Q: The target is the surface-adhesin protein E-like domain-containing protein from a Deltaproteobacteria bacterium.

Target sequence: MPTGQAIIFLVLELMYPAWERISTEDWRSYAGSEFGLYQYDARDVHCLSNTNVRVRQKLVLSDRGRANLVKEFGSEYEKAKEIIVIREIDCPAKRICILGLTYVGDEGRVIKRESYESIEWDVITPDSVDAVLYHAICEGNGLTHK

Starting minibinder: MEEALERLEYLMRSSFGEKFLKAFKEIIDELEKVSPELFEIAERIYETMERYKSLGSSVRIIIEPFLEKLKKKIEEAVKQ

The structures and binding effects here are predictions, so experiments might show something different.

What does I61L do in the binder's fourth helix?

A: It is expected to enhance affinity, and this mutant becomes the best design so far. Ile61 rests against target Ile83 and Val85. Leucine keeps both and adds target Leu59 and Leu101, though a backbone hydrogen bond to target Tyr103 goes. Its shape probably fills this hydrophobic patch better.

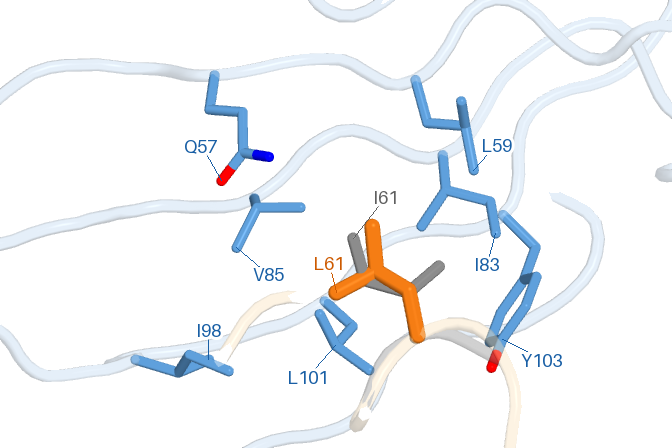
I61L, with the old side chain gray, the new one orange and target residues blue, including Leu59, Ile83, Val85 and Leu101. Each close-up shows one of several predicted models, with close polar atoms joined by dashes; the text follows the consensus of the predictions, so the two can differ.

Q: What about L55P, in the third helix?

A: It is predicted to be very harmful and is dropped. Leu55 lies against target Tyr38, whereas the mutant cannot be placed reliably. Proline may distort the helix as well as remove that packing.

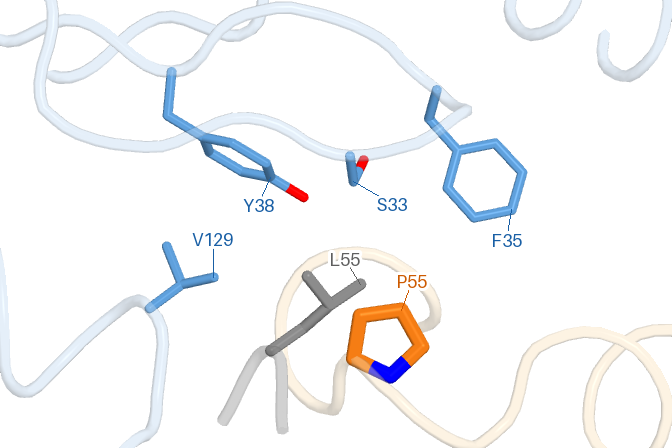
L55P with target Phe35, Tyr38 and Val129.

Q: And E64I, in the fourth helix?

A: By the score it is far inferior, so Glu64 stays. Glutamate contacts target Leu101, despite the nearby like charge of target Glu114. Isoleucine only grazes target Tyr103 and Glu114, and binder Arg13 and Leu61 lose contacts. This partly polar site may suit a polar side chain.

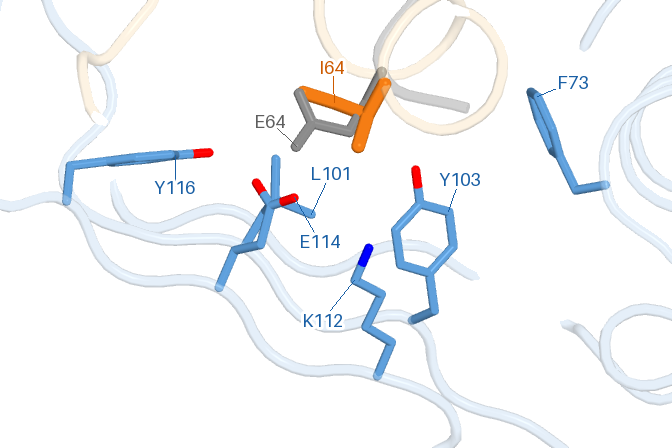
E64I with target Leu101, Tyr103 and Glu114.

Q: How do S54M, S57Y and I62L fare together, across the third and fourth helices?

A: They are expected to reduce affinity sharply, and none is kept. Binder Ser54 forms a backbone hydrogen bond with target Val129, Ser57 bonds to target Arg87 and Asp130, and Ile62 touches target Phe35. The mutant has no dependable bound arrangement. Tyrosine might crowd the serine's polar site, but the effects cannot be separated here.

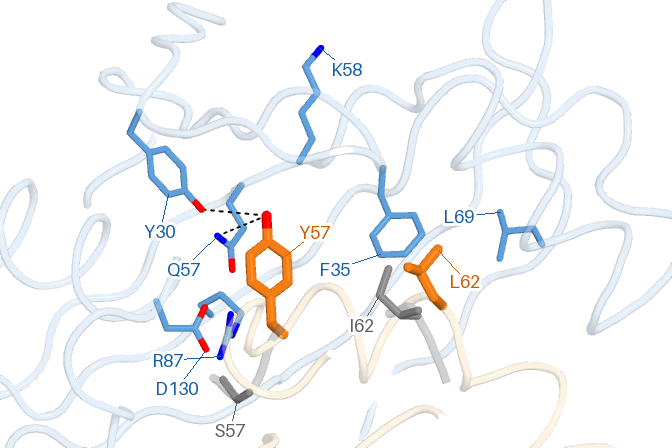
S57Y and I62L with target Phe35, Arg87 and Asp130.

Q: What happens with I62M?

A: This mutant is inferior by the score and is set aside. Methionine meets target Phe35 as isoleucine does. Elsewhere, binder Glu18 loses its links to target Arg95 and Trp121, while other polar contacts form, leaving the cause uncertain.

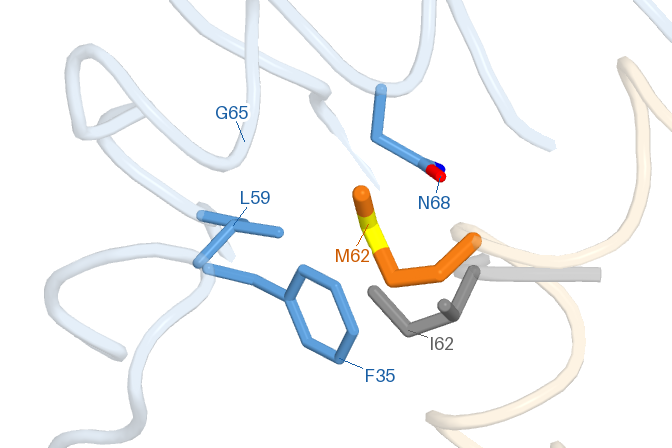
I62M with target Phe35 and Leu59.

Q: And P65F, further along that helix?

A: It is predicted to be harmless but no improvement, so Pro65 remains. Proline sits against target Leu69, Glu72 and Phe73; phenylalanine instead reaches target Glu76, Tyr77, Tyr103 and Lys112. The gains and losses may cancel.

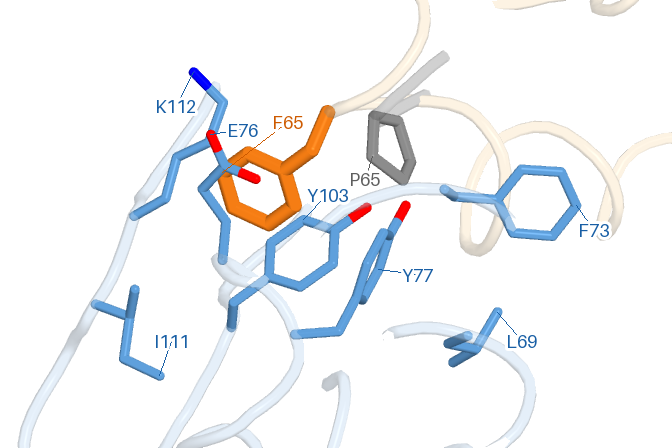
P65F with target Phe73, Tyr77 and Tyr103.

Q: What of S14T and F16R, in the loop after the first helix, combined with F66N in the fourth?

A: The combination is predicted to be very harmful and is discarded. Binder position 14 makes little contact either way. Arg16 trades phenylalanine's packing against target Asp122 for a salt bridge to target Glu120, while Asn66 hydrogen-bonds to target Glu72 but loses target Asn68. Binder Ser15 and Glu18 lose backbone bonds to the target, suggesting a disturbed loop, though no single substitution can be blamed.

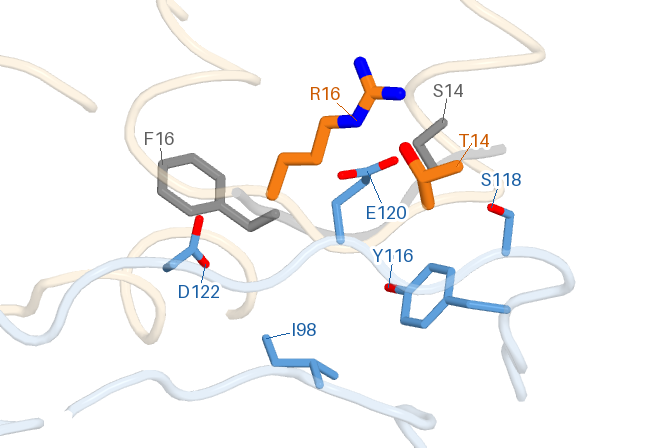
S14T and F16R with target Ser118, Glu120 and Asp122.

Q: What does I62L do alone?

A: A large reduction in affinity is expected, so Ile62 stays. Leucine still touches target Phe35, and the contacts do not explain the drop. Since methionine is also inferior, isoleucine's branching near the backbone may matter. This substitution could suffice to explain the earlier triple mutant containing it.

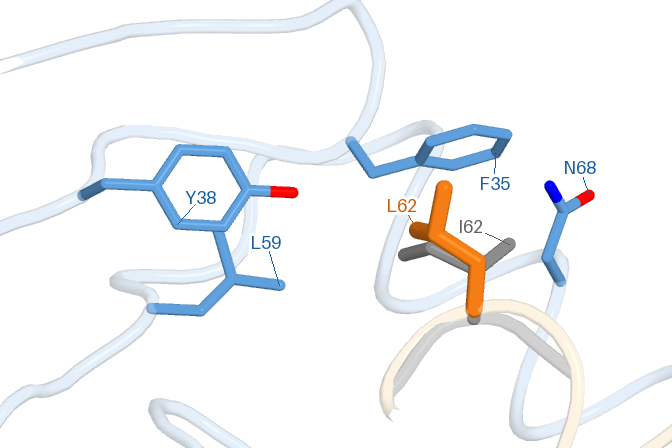
I62L with target Phe35, Tyr38 and Leu59.

Q: How about E68H, in the fourth helix?

A: It is superior by the score and is carried forward. Both side chains contact target Phe73, while binder Lys69 shifts from a salt bridge to packing with target Glu72. Removing a negative charge near target Glu114 may be the benefit.

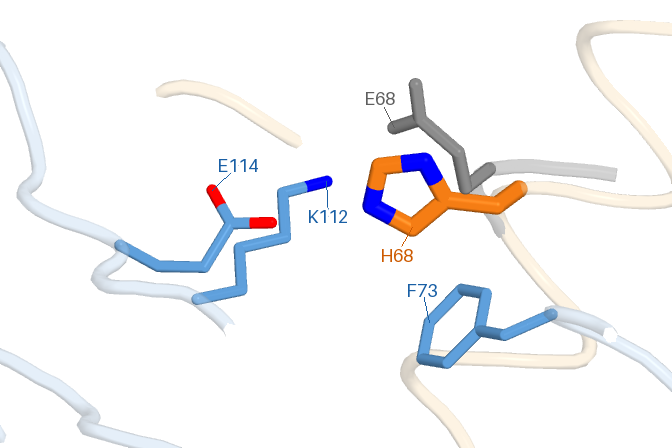
E68H with target Phe73, Lys112 and Glu114.

Q: And R60F, earlier in that helix?

A: This is predicted to be helpful and joins the best design so far. Arginine lies against target Ile98 and Tyr116, phenylalanine against Ile98 and Leu101. An uncharged ring plausibly suits those hydrophobic residues. Binder Ser14, Glu64 and His68 also gain hydrogen bonds to the target.

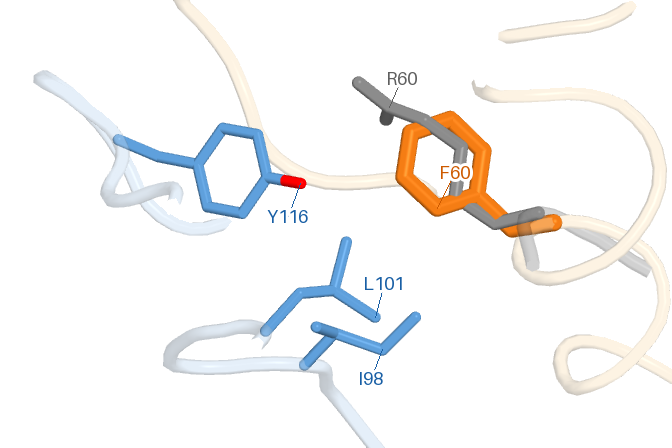
R60F with target Ile98, Leu101 and Tyr116.

Q: What follows from combining Y52F, in the third helix, with E64D and F66M?

A: Together they are expected to enhance affinity, and all are kept. Phe52 still contacts target Glu34 and Phe35, without tyrosine's hydrogen bond to Glu34. The shorter Asp64 retains the bond to target Tyr103 but gives up packing against target Leu101 and Glu114. Met66 keeps target Glu72 and loses Asn68. Binder Arg51 also gains a salt bridge to target Glu34. No one substitution can take the credit.

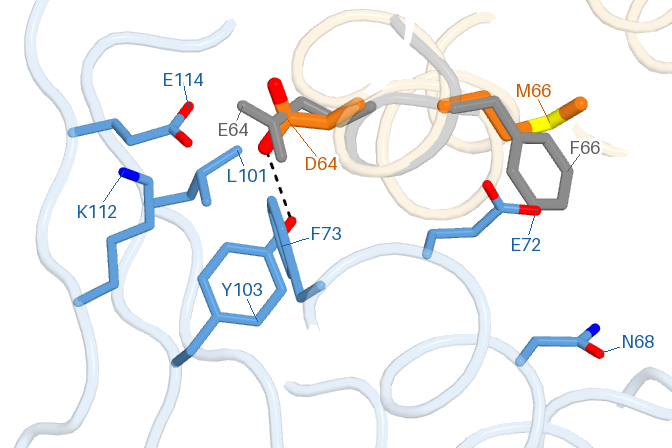
E64D and F66M with target Glu72, Tyr103 and Glu114.

Q: Does F52L change anything?

A: It is about level by the score, so Phe52 remains. Leucine loses target Glu34 but keeps Phe35, suggesting that the hydrophobic contact matters more.

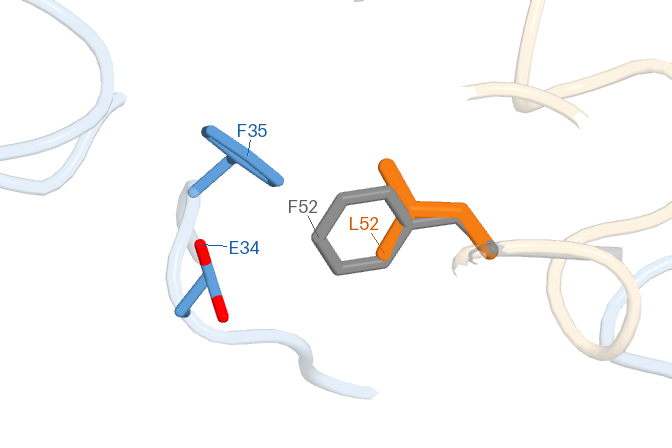
F52L with target Glu34 and Phe35.

Q: What about K69Q, in the fourth helix?

A: Affinity is expected to stay much the same, and Lys69 is retained. Lysine has a salt bridge to target Glu72 in the best design so far, whereas glutamine only brushes target Lys71 and Glu72. That bridge seems to contribute little.

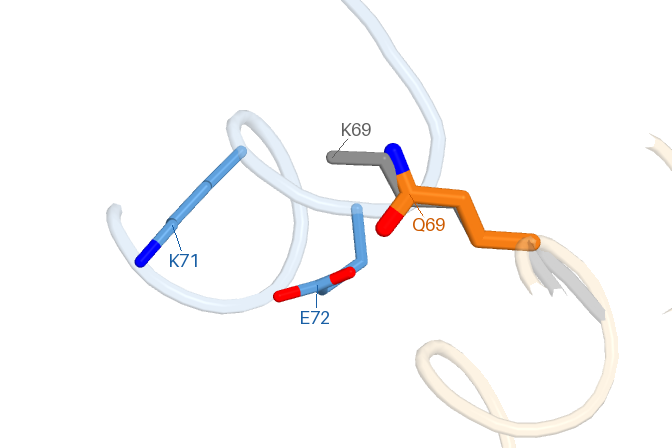
K69Q with target Lys71 and Glu72.

Q: And M66S?

A: It is predicted to be harmless, without a gain, so Met66 stays. Serine gives up most of methionine's contact with target Glu72, implying that bulk is dispensable here.

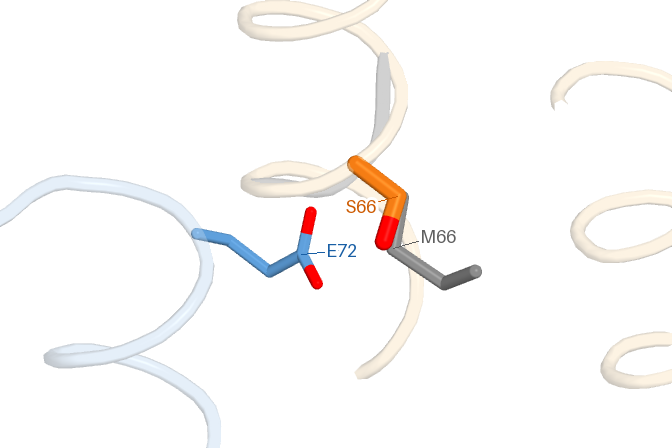
M66S with target Glu72.

Q: How does M66D compare?

A: It is far inferior by the score and is rejected. Where methionine touches target Glu72, aspartate contacts target Val129 and bonds to its backbone, suggesting that the binder has shifted. Binder Ser14, Phe60 and His68 lose contacts too. Repulsion from Glu72 could explain why aspartate fares so differently from serine.

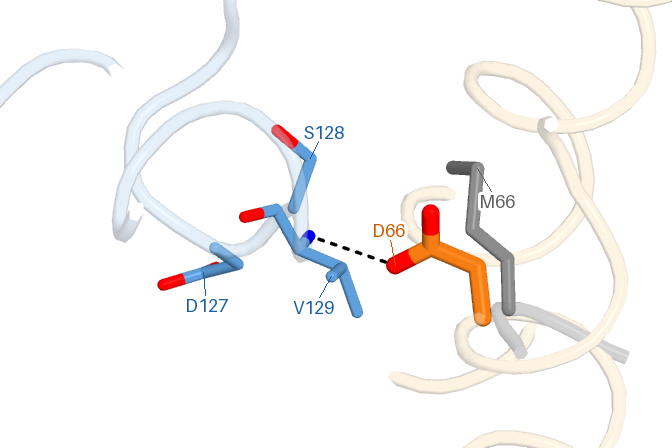
M66D, with the old binder laid onto the new pose, beside target Asp127, Ser128 and Val129.

Q: What does F60Y do?

A: Little change in affinity is predicted, and Phe60 is kept. Phenylalanine now contacts target Ile98, Leu101 and Tyr116, while tyrosine retains only Ile98. An aromatic ring against Ile98 may be enough.

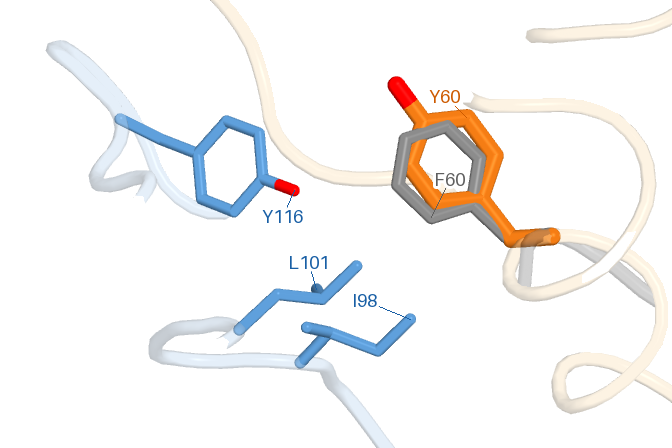
F60Y with target Ile98, Leu101 and Tyr116.

Q: Which design is best overall?

A: The one carrying Y52F, R60F, I61L, E64D, F66M and E68H. It is far superior to the start by the score, and its interface is predicted with confidence.

Final sequence: MEEALERLEYLMRSSFGEKFLKAFKEIIDELEKVSPELFEIAERIYETMERFKSLGSSVFLIIDPMLHKLKKKIEEAVKQ

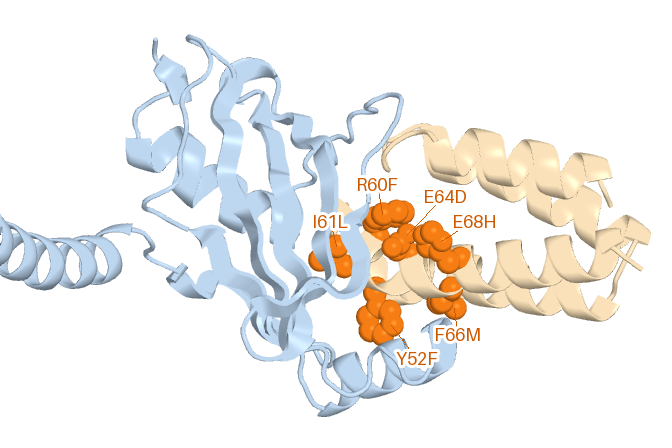
The final complex, with the target pale blue, the binder pale orange and side chains that differ from the start as orange spheres.

Q: What does this target want from a binder?

A: The predictions favor a closely fitted hydrophobic center: an aromatic ring at binder position 60 against target Ile98, leucine at 61 against target Leu59, Ile83 and Val85, and isoleucine at 62 against target Phe35. Alongside, Leu55 covers target Tyr38, and either phenylalanine or leucine serves at 52.

Around that center, the favored design keeps polar contacts: Ser57 and Ser58 with target Arg87, Asp64 with target Tyr103, His68 with target Glu114, and backbone bonds from binder Arg13, Ser15 and Glu18. Binder positions 65, 66 and 69 allow some variation.

The predictions argue against proline at 55, leucine or methionine at 62, isoleucine at 64 and aspartate at 66. Substitutions at 14, 16, 54 and 57 appear only in combinations predicted to be harmful, so their individual effects remain unknown.